# Binder design against the PTS system nitrogen regulatory IIA component from Shinella

Target sequence: MDNHAPFLAMDISLAAIVPHKEAAIALAADRLAEKAGMAYEDVKTALMGRGALRSTALGRGVAMPHAMARACSRPACALIGLATPVEFGAPDSIDVDVVLALIWPQSRIADFIRLSSLTSRILLDPVVVDAVRSAIGPDRIRNLFRARSRAFRSTNPSCAHTAGHVDGLPRL

Starting binder sequence: MLTKEEMVKIYRKALRQRFKEITGDPDEADRAIKEFISLARNNGMSKKSLYKKIESRYPNDFYLAMLFHDLIDIVLEDQ

Here is the predicted structure of the unmutated complex.
């Protein structure tokens, strides 16, 4: 089973310049729309989500905007490093400069939960976040995500299967 | 097409597994879900206030907080 396919396929934009949260979400939607098989405006609307504003900011400058949409035909994710942090209404009041956006078919919520378990743990690793902030290059960042994904699974096999982490699925 | 009930079951399962990992007690997830839904439905707590309460309760586990936020969105729908 390819355990790192979502990270290998994700679009990575580094040192991006946007003036505010809505522009960061718009950039994410632009990177996701074709891969998700959705119109750009539908992705943007889904990610802006009327009730999900604060739930997408994880703290320490990281946000994970996400939506499960009926119109989404293929899972997609995009990683965006921002040159200047923008306000997301984070619980720690720290502006966001690392965004991992996910758009997912509504029929595949279990797969999304498993991936988000893994990605949220990876995004709490300061080595990963610092690599994004330093703009070390998309391929190196993908390799870092893959290495962390492998490390979590080899040290926590039951977590990989039972914690709702994404790599616990036999396939994505 | 997943129904609302089916989506709730999937998130509940993930919450139960997360509590099994952190406290050893998956039933704590069910107690917390019941508490948060009751705060919204019986005590009139706004969705925004409920999100903040969840964030305060689990300040160092963003995955857990995200699961509750998404579940609340599904259960309360229309928001």
């Amino acid at each position: 089973m390819d355990n790192h396919a979502p990270f290998l396929a994700m679009d990575i934009s580094l040192a991006a310049i946007v003036p505010h949260k809505e522009a960061a979400i718009a950039l994410a939607a632009d990177r996701l729309a074709e891969k998700a098989g959705m119109a750009y405006e539908d992705v943007k609307t889904a990610l802006m989500g009327r009730g999900a504003l604060r739930s997408t900011a994880l703290g320490r400058g990281v946000a994970m905007p996400h939506a499960m949409a009926r119109a989404c035909s293929r899972p997609a994710c995009a990683l965006i490093g921002l040159a200047t942090p923008v306000e997301f209404g984070a619980p720690d009041s720290i502006d966001v400069d690392v965004v991992l956006a996910l758009i997912w078919p509504q029929s595949r919520i279990a797969d999304f939960i498993r991936l988000s378990s893994l990605t949220s743990r990876i995004l709490l690793d300061p080595v990963v976040v610092d690599a994004v902030r330093s703009a070390i290059g998309p391929d190196r960042i993908r390799n870092l995500f893959r290495a962390r994904s492998r490390a979590f699974r080899s040290t926590n096999p039951s977590c990989a299967h039972t914690a709702g982490h994404v790599d616990g699925l036999p396939r994505l | 097409m997943l129904t609302k009930e089916e989506m709730v079951k999937i998130y509940r399962k993930a919450l139960r597994q997360r509590f099994k990992e952190i406290t050893g007690d998956p039933d704590e997830a069910d107690r917390a879900i019941k508490e948060f839904i009751s705060l919204a439905r019986n005590n009139g707590m706004s969705k925004k206030s409920l999100y903040k309460k969840i964030e305060s309760r689990y300040p160092n586990d963003f995955y857990l907080a995200m699961l509750f936020h998404d579940l609340i969105d599904i259960v309360l729908e229309d928001q």

Every structure and every binding outcome described here comes from computer modelling; nothing has been measured at the bench.

## Round 1: Y51->K + L67->K

This round puts a lysine at two places on the binder: position 51 in helix 3 and position 67 in helix 4. Predicted binding falls far below that of the template, which here is the starting design.

In the template, the binder's L67 rests against I113 of the target, a greasy contact between two aliphatic side chains. Y51 has no lasting contact with the target. With both lysines in place, the model no longer settles on a reliable bound arrangement, so there are no new contacts to read. Swapping an oily side chain for a charged one beside I113 probably costs something, but the two mutations were made together and their shares can't be separated. The template is unchanged.

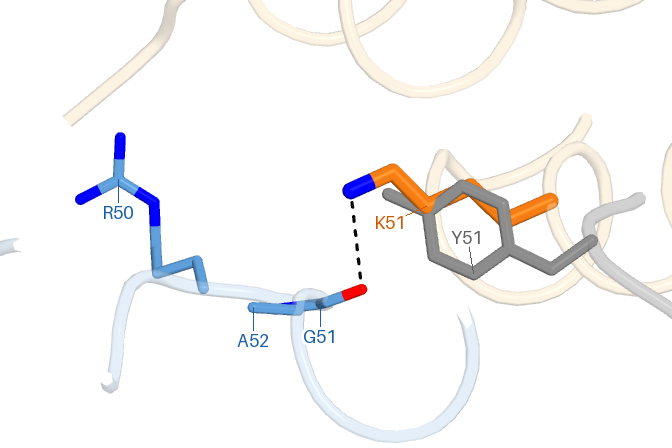
Close-up of Y51->K on the binder, with the old side chain in gray, the new one in orange and target residues R50, G51 and A52 in blue. Each close-up shows one of several predicted models, with close polar atoms joined by dashes; only those that persist from model to model count as bonds in the text.

## Round 2: Y11->K + E21->F

Both mutations sit in the binder's helix 1: Y11 becomes lysine and E21 becomes phenylalanine. The double variant's engagement with the target likely fades, and by a large margin.

In the template, Y11 lies against I109 and I113 of the target, while E21 forms a salt bridge with the target's R121. The round therefore replaces an aromatic ring with a charged chain at one site, and a charged chain with an aromatic ring at the other. The model offers no trustworthy pose for the result. A plausible reading is that each new side chain is mismatched to its neighbors: lysine faces two isoleucines, and phenylalanine cannot pair with an arginine's charge as glutamate does. Which mismatch matters more is not shown. The template stays as it was.

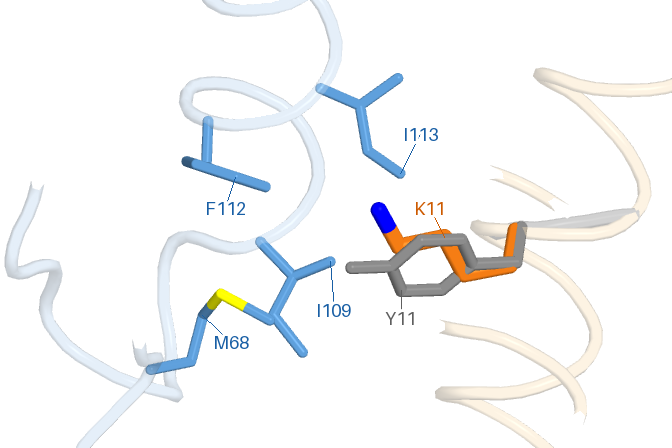
Close-up of Y11->K on the binder, with the variant laid onto the earlier design's pose and target residues M68, I109, F112 and I113 drawn.

## Round 3: Y63->N + M66->N

Here two neighbors on the binder's helix 4, Y63 and M66, both become asparagine. The pair is unfavorable for binding, according to the prediction.

Y63 starts out against S116 and S117 of the target, and M66 against H66 and S116. After the change, N63 hydrogen-bonds to S117 and S120 and still rests on S117. N66 does much less, only grazing S55, L58 and H66. The binder also shifts in its site, and the binder's D70 loses its packing against H66. So the small polar side chains do gain hydrogen bonds, yet the predicted result is still worse. The likely reason is lost contact surface, since asparagine is smaller than either residue it replaces. The template carries on without these mutations.

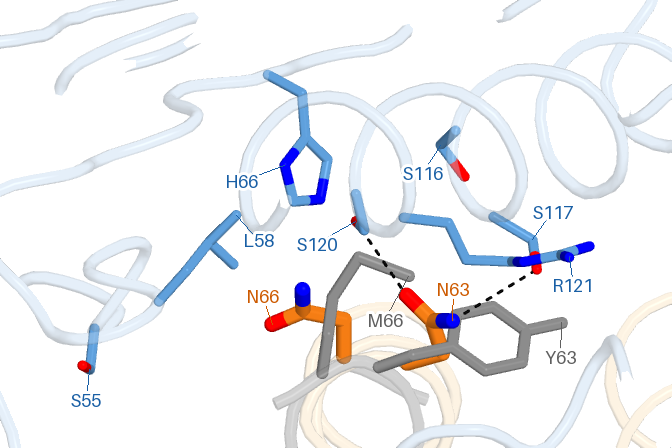
Close-up of Y63->N + M66->N on the binder, with target residues S55, L58, H66, S116, S117, S120 and R121 drawn.

## Round 4: I10->L + D70->W

This round combines a gentle mutation, I10 to leucine in helix 1, with a drastic one, D70 to tryptophan in helix 4. Predicted binding is down sharply against the template.

I10 of the binder touches A110 of the target. D70 hydrogen-bonds to the target's H66 and packs against it. The variant has no dependable modelled pose, so the fate of these contacts is unknown. Isoleucine and leucine are similar in size and greasiness, whereas tryptophan is far bulkier than aspartate and carries no negative charge. That makes D70->W the natural suspect, but this is only an inference, because neither mutation was tried alone here. The template is kept.

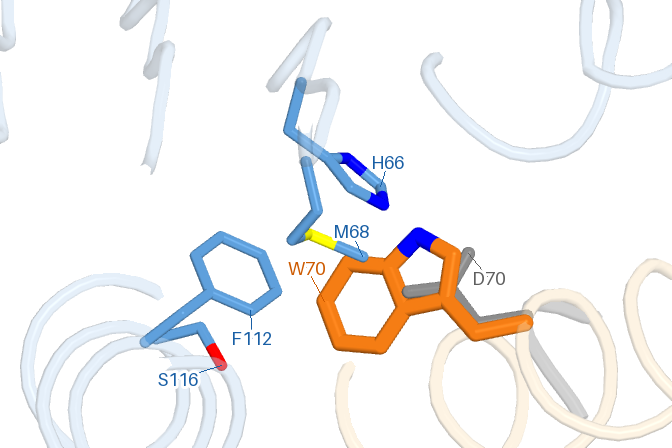
Close-up of D70->W on the binder, with the variant laid onto the earlier design's pose and target residues H66, M68, F112 and S116 drawn.

## Round 5: Q79->Y

The last residue of the binder, Q79, sits in a loop at the chain's end and becomes tyrosine. The variant's predicted engagement with the target likely remains steady.

Neither the glutamine nor the tyrosine makes a lasting contact with the target. The one recorded difference lies elsewhere: the binder's Y63 now also packs against I113. That extra contact comes with no clear predicted gain. A side chain that doesn't reach the partner has little direct means of helping or hurting, which fits the flat result. The template remains the starting design.

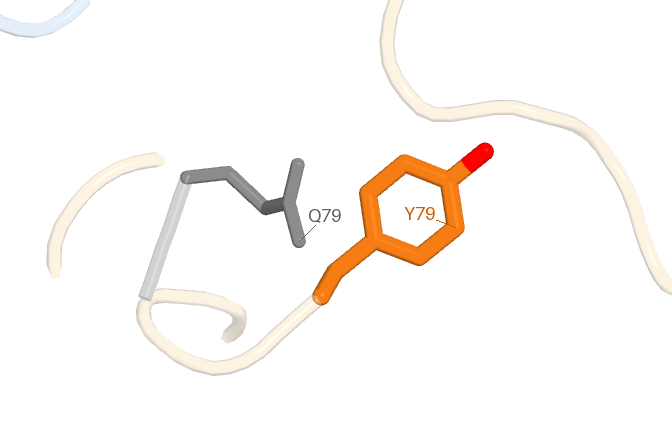
Close-up of Q79->Y on the binder, with the old binder laid onto the new pose and no target residue close enough to be drawn.

## Round 6: A65->R

A65, on the binder's helix 4, becomes arginine. The mutation is favorable for binding in the prediction, and the variant becomes the new template.

Alanine at this position has no steady contact with the target. Arginine is long enough to reach across, and its side chain hydrogen-bonds to the backbone of A57 in a target loop. Other contacts appear as well: the binder's K48 packs on L53, E55 hydrogen-bonds to the backbone of S55, and Y63 packs on I113. With only one mutation made, the improvement belongs to A65->R, though how much comes from its own hydrogen bond and how much from the contacts that appear around it is unclear. The likely lesson is about reach and polarity: a long polar side chain can use exposed backbone that a short one leaves alone.

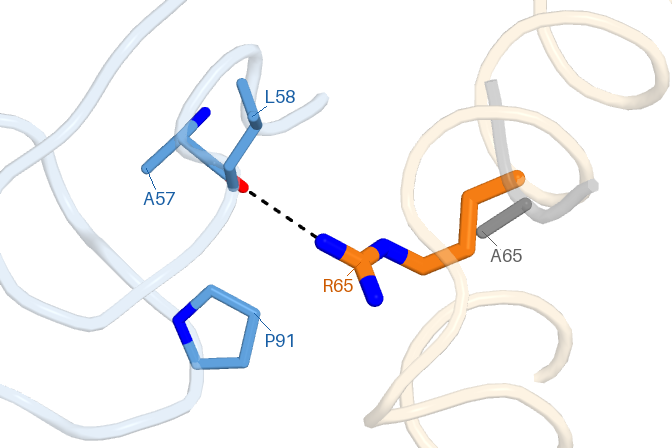
Close-up of A65->R on the binder, with target residues A57, L58 and P91 drawn.

## Round 7: D70->E

Working from the template that carries R65, this round lengthens D70 on helix 4 to glutamate, keeping the negative charge. Predicted binding is down against the template.

In this template, D70 of the binder forms a salt bridge with the target's R54 and a hydrogen bond to H66. Glutamate keeps both and adds a salt bridge with R50. On paper that looks like a gain. However, the binder's pose shifts, and K48 loses its packing against L53. Glutamate is one carbon longer than aspartate, and that extra length may be what the surroundings fail to accommodate. The contacts alone don't settle the matter, and the round is a useful warning against judging a mutation by its salt bridges. D70 stays in the template.

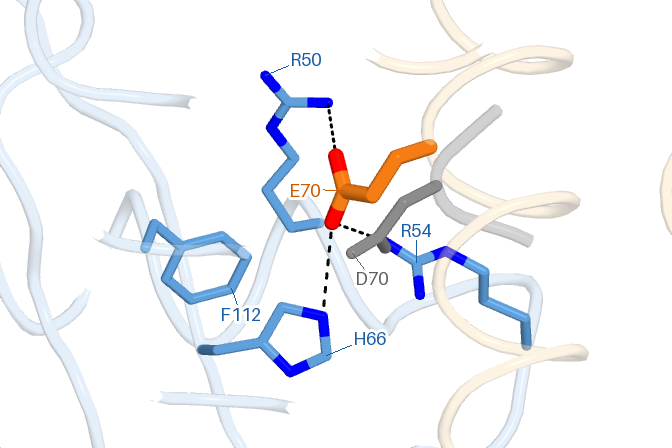
Close-up of D70->E on the binder, with target residues R50, R54, H66 and F112 drawn.

## Round 8: D73->A

One turn further along helix 4, D73 becomes alanine, which removes its charge. The variant's engagement with the target likely remains steady.

D73 of the binder forms a salt bridge with the target's R54, and alanine makes no steady contact at all. K48 also lets go of L53. In partial exchange, the backbone of the binder's H69 hydrogen-bonds to R54. Losing a salt bridge without a clear predicted penalty suggests that this one contributes little on balance, perhaps because D70 already offers R54 a negative charge. The template does not change.

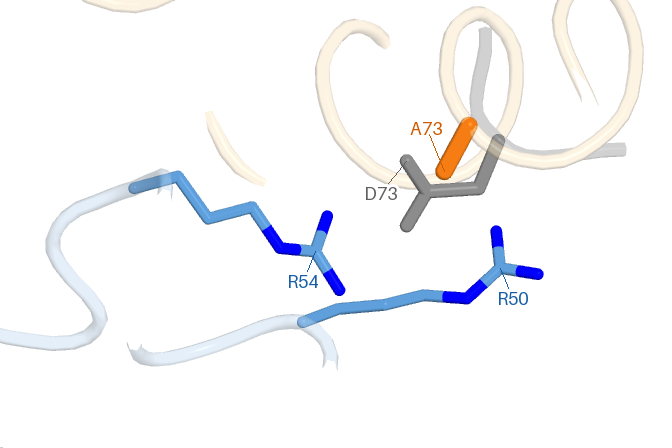
Close-up of D73->A on the binder, with target residues R50 and R54 drawn.

## Round 9: F62->L

F62, near the start of the binder's helix 4, becomes leucine: still greasy, but smaller and no longer aromatic. The mutation is unfavorable for binding in the prediction.

The phenylalanine touches four target residues, T56, A57, L58 and M64. Leucine keeps L58 and picks up L124. The pose shifts, with mixed effects: the binder's M1 gains R70, L2 gains I109, and R65 switches its hydrogen bond from the backbone of A57 to that of L58. Meanwhile K48 loses L53, and E55 loses its hydrogen bond to the backbone of S55. With contacts both won and lost, the list doesn't single out a cause. F62 remains for now.

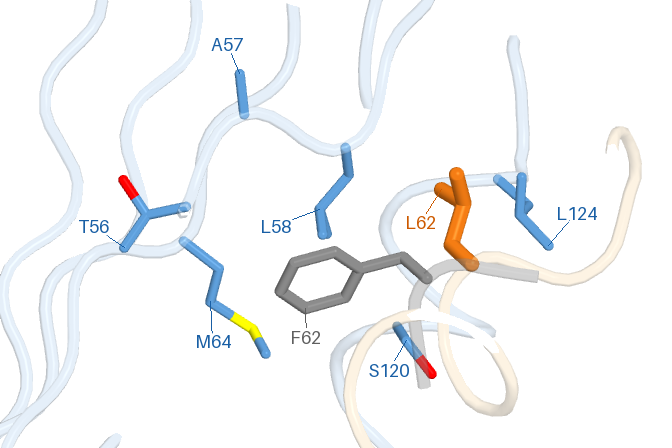
Close-up of F62->L on the binder, with target residues T56, A57, L58, M64, S120 and L124 drawn.

## Round 10: Y11->V

Y11 on helix 1 is now changed on its own, to valine. Predicted binding drops far below the template's.

Tyrosine at this site lies against I109 and I113 of the target. Valine only brushes the same two residues, the binder shifts, and A14 loses its own contact with I113. A new hydrogen bond from the binder's H69 to R54 does not make up the difference. Valine is just as compatible with isoleucine as a greasy partner, so greasiness alone seems not to be enough. The likely missing ingredient is size: the broad ring of tyrosine covers surface that valine can't reach. The template keeps Y11.

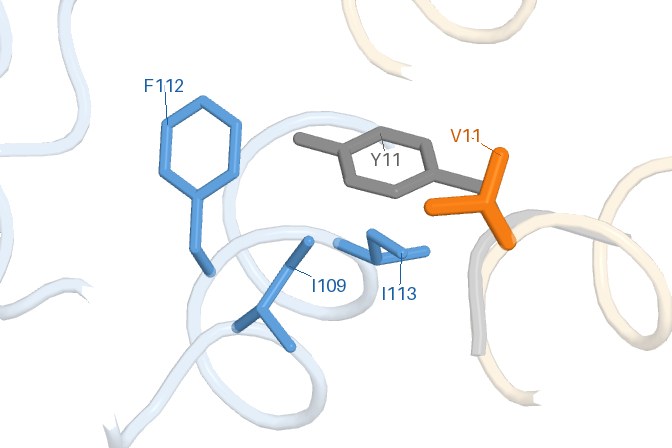
Close-up of Y11->V on the binder, with target residues I109, F112 and I113 drawn.

## Round 11: D70->R

D70 on helix 4 is revisited, this time with its charge reversed to arginine. The variant's engagement with the target likely fades.

The aspartate's salt bridge with R54 and hydrogen bond to H66 both disappear. In their place, the binder's R70 sits near the target's R54, positive beside positive, and packs on M68. Farther away, L2 gains I109, while M7 loses Q106 and I10 loses A110. Repulsion between like charges is the likely reason for the decline, and it agrees with the idea that this patch of the target, with its arginines, prefers an acid opposite it. The template holds on to D70.

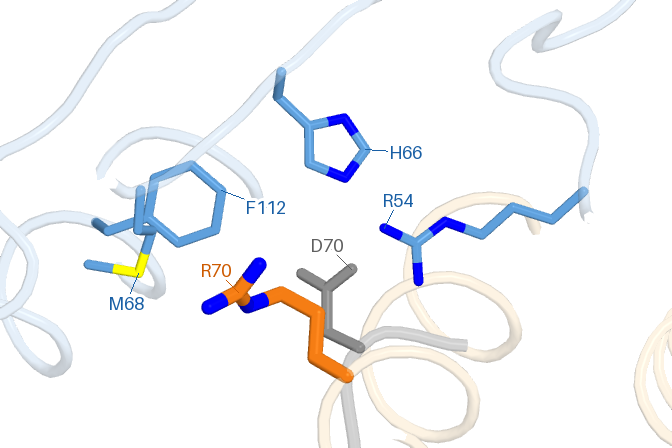
Close-up of D70->R on the binder, with target residues R54, H66, M68 and F112 drawn.

## Round 12: E21->D

E21 on helix 1 is shortened to aspartate, with the charge kept. The mutation is neutral for binding, as far as the prediction can tell.

In the current template, E21 only just touches the target's R121, and the shorter aspartate has no steady contact there. The pose moves a little: the binder's M1 gains R70, R18 is no longer close to R121, and K48 loses L53. Since E21 was contributing only a marginal contact in this template, there was probably little to lose. The template stays the same.

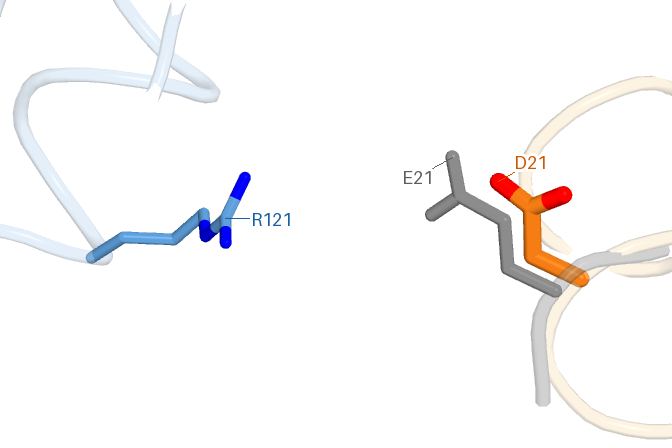
Close-up of E21->D on the binder, with target residue R121 drawn.

## Round 13: Y11->V + K48->W

Y11->V returns, now joined by K48->W on helix 3. Predicted binding is again far below the template's.

V11 once more only skims I109 and I113. W48 trades the lysine's contact with L53 for one with G51 of the target. The pose shifts, and although the binder's E77 gains a salt bridge with R70, L2 loses S107, A14 loses I113 and F62 loses A57. Because Y11->V alone already brought a large predicted loss, it is probably enough to account for this one. What the tryptophan adds or takes away remains hidden, but it clearly doesn't rescue the design. The template is untouched.

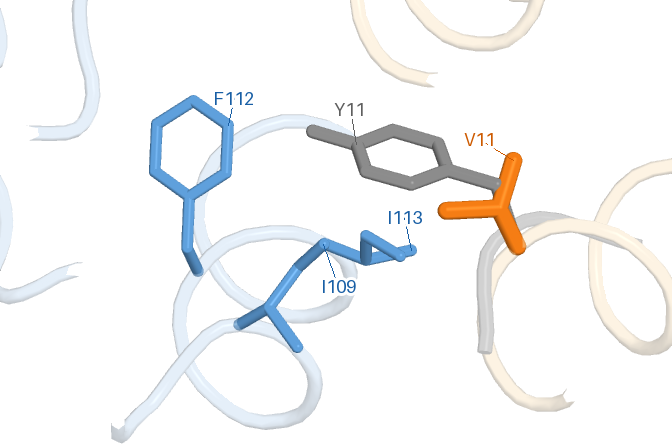
Close-up of Y11->V on the binder, made together with K48->W, with target residues I109, F112 and I113 drawn.

## Round 14: Y11->R + Y63->F

Arginine replaces Y11 on helix 1, and phenylalanine replaces Y63 on helix 4, which amounts to removing a hydroxyl group. The variant's engagement with the target likely fades, by a wide margin.

R11 still touches I109 but loses I113. F63 keeps all the packing that Y63 had, against I113, S116 and S117. The pose shifts as well. Lysine, valine and arginine have now all appeared at position 11 in variants predicted to be much weaker, and none of them has an aromatic ring. That points to the ring as the likely requirement. Y63->F might be harmless or costly; this pairing can't say. The template continues with both tyrosines.

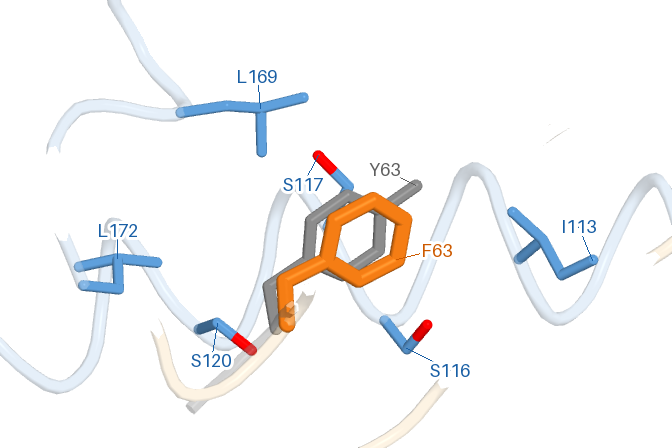
Close-up of Y63->F on the binder, with target residues I113, S116, S117, S120, L169 and L172 drawn.

## Round 15: A14->Q + F62->G

A14 on helix 1 grows into glutamine, while F62 on helix 4 shrinks to glycine. The pair is favorable for binding in the prediction, and the double variant becomes the new template.

Q14 keeps the contact with I113 that A14 had. G62 gives up almost everything the phenylalanine touched, leaving a faint contact with L58. The pose shifts, and the gains turn up elsewhere: the binder's E55 packs on P91, and Y63 hydrogen-bonds to S116 and packs on S120. There are losses too, including E55's hydrogen bond to the backbone of S55, Y63's contact with I113 and M66's with S116. The improvement may come from the new arrangement as a whole, but the contacts don't prove it, and neither mutation can claim the credit alone. It does show that the phenylalanine at 62 isn't indispensable.

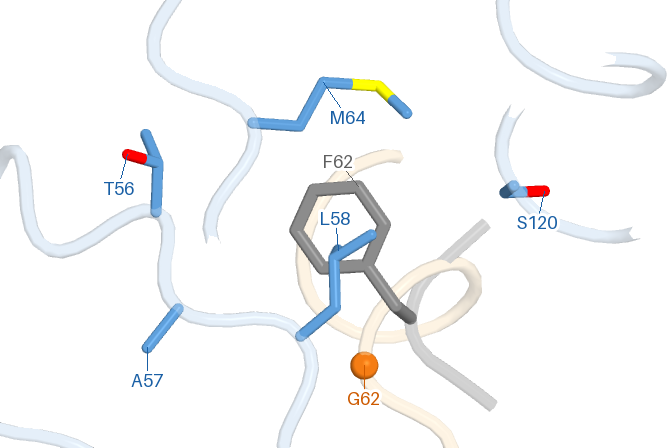
Close-up of F62->G on the binder, with target residues T56, A57, L58, M64 and S120 drawn.

## Round 16: P59->I

P59, in the loop just before helix 4, becomes isoleucine in the template that now carries R65, Q14 and G62. Predicted binding is up against that template, and the variant takes its place.

The proline has no steady contact with the target. Isoleucine packs on the target's P91, and the side chain of R65 adds a hydrogen bond to the backbone of L58. The likely reason is simple: a larger greasy side chain finds a greasy partner where there was no contact before. Since this is a single mutation, the predicted gain can be assigned to it.

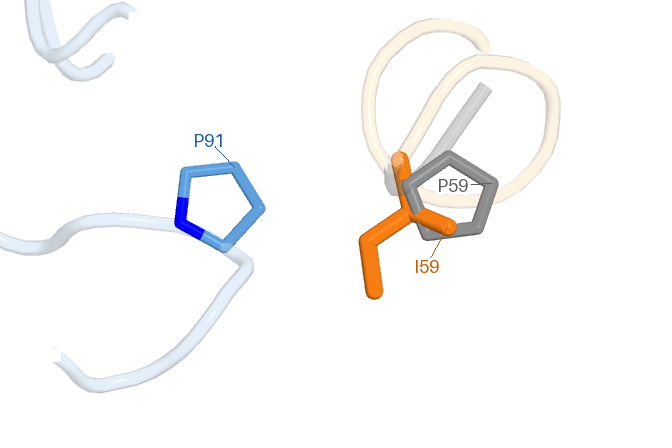
Close-up of P59->I on the binder, with target residue P91 drawn.

## Round 17: V8->I + K13->E

Two helix 1 residues without steady target contacts change together: V8 becomes isoleucine, and K13 becomes glutamate, reversing its charge. The variant's engagement with the target likely fades, and the predicted loss is large.

I8 still has no lasting contact, and E13 merely grazes I113. The striking change is in the whole pose, which differs from the template's. Glutamate near a greasy isoleucine is a poor match, but that small contact hardly explains so large a change. The pairing leaves open which mutation is responsible. The template is retained.

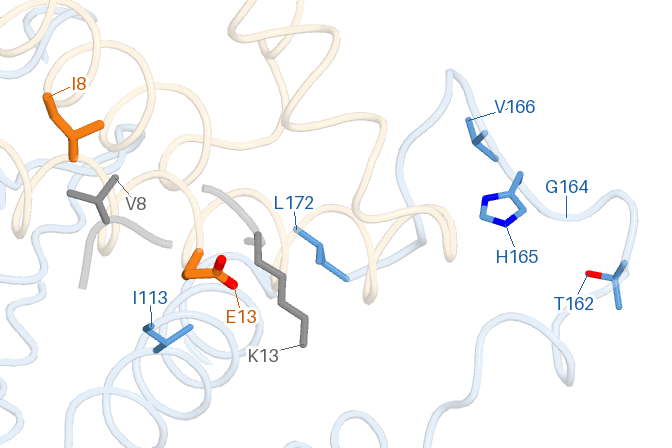
Close-up of K13->E + V8->I on the binder, with target residues I113, T162, G164, H165, V166 and L172 drawn.

## Round 18: K13->E

Now K13->E is made alone, with V8 left in place. The mutation is strongly unfavorable for binding in the prediction.

E13 packs on I113, whereas K13 had no steady contact with the target, and the binder again takes up a different pose. So the charge reversal is enough by itself to bring a large predicted loss, with or without V8->I. Placing an acid against an isoleucine is a likely part of the problem. The contacts don't explain why the whole pose changes. The template survives unchanged.

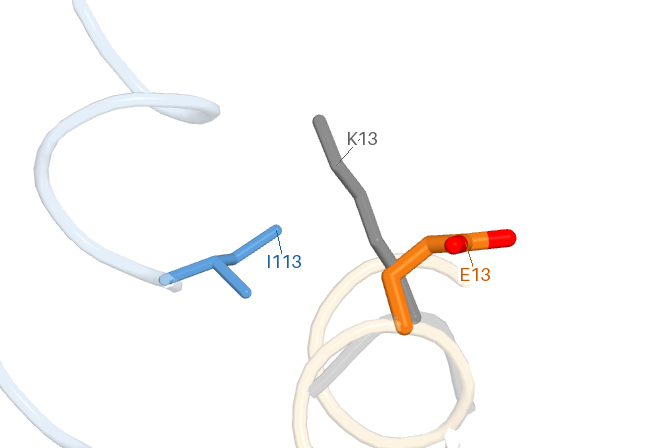
Close-up of K13->E on the binder, with the old binder laid onto the new pose and target residue I113 drawn.

## The best design

The best design overall is the one from round 16. It differs from the start by A14->Q, P59->I, F62->G and A65->R, and its predicted binding is far better than the starting design's.

Final binder sequence: MLTKEEMVKIYRKQLRQRFKEITGDPDEADRAIKEFISLARNNGMSKKSLYKKIESRYINDGYLRMLFHDLIDIVLEDQ

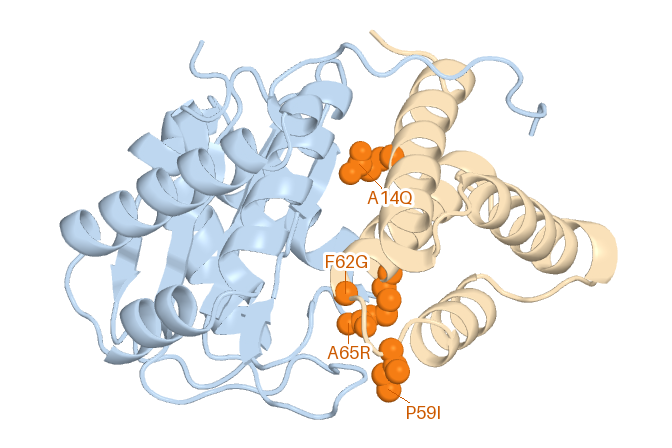
The whole final complex, with the target in pale blue, the binder in pale orange and the side chains that differ from the start shown as orange spheres.

## What this target wants from a binder

The predictions favor a binder whose helix 1 lays a greasy face, with a broad aromatic ring at position 11, against I109 and I113 of the target. Every replacement tried at Y11 came with a large predicted loss, and valine did so alone. In the final model, M7, I10 and Q14 line the same patch. K13 is best left positive, since glutamate there is predicted to be very costly.

On helix 4, position 70 favors a short acid facing R50, R54 and H66. Glutamate and arginine each did worse alone, so both length and charge seem to matter. The acids at 73 and 21 look more forgiving: D73->A and E21->D were each roughly neutral when tested. Y63 and M66 make contacts with the target's serines and H66, and replacing both with asparagine was predicted to hurt, though their separate roles are unresolved.

Two positions reward reaching farther. A long polar side chain at 65 can hydrogen-bond to the loop backbone at A57 and L58, and a greasy one at 59 can meet P91. Position 62 is subtler: leucine was worse than phenylalanine, yet glycine was accepted alongside Q14.

What to avoid, on these predictions, is a small or charged side chain in place of Y11, a positive charge beside R54, and the assumption that more listed contacts always mean a better binder.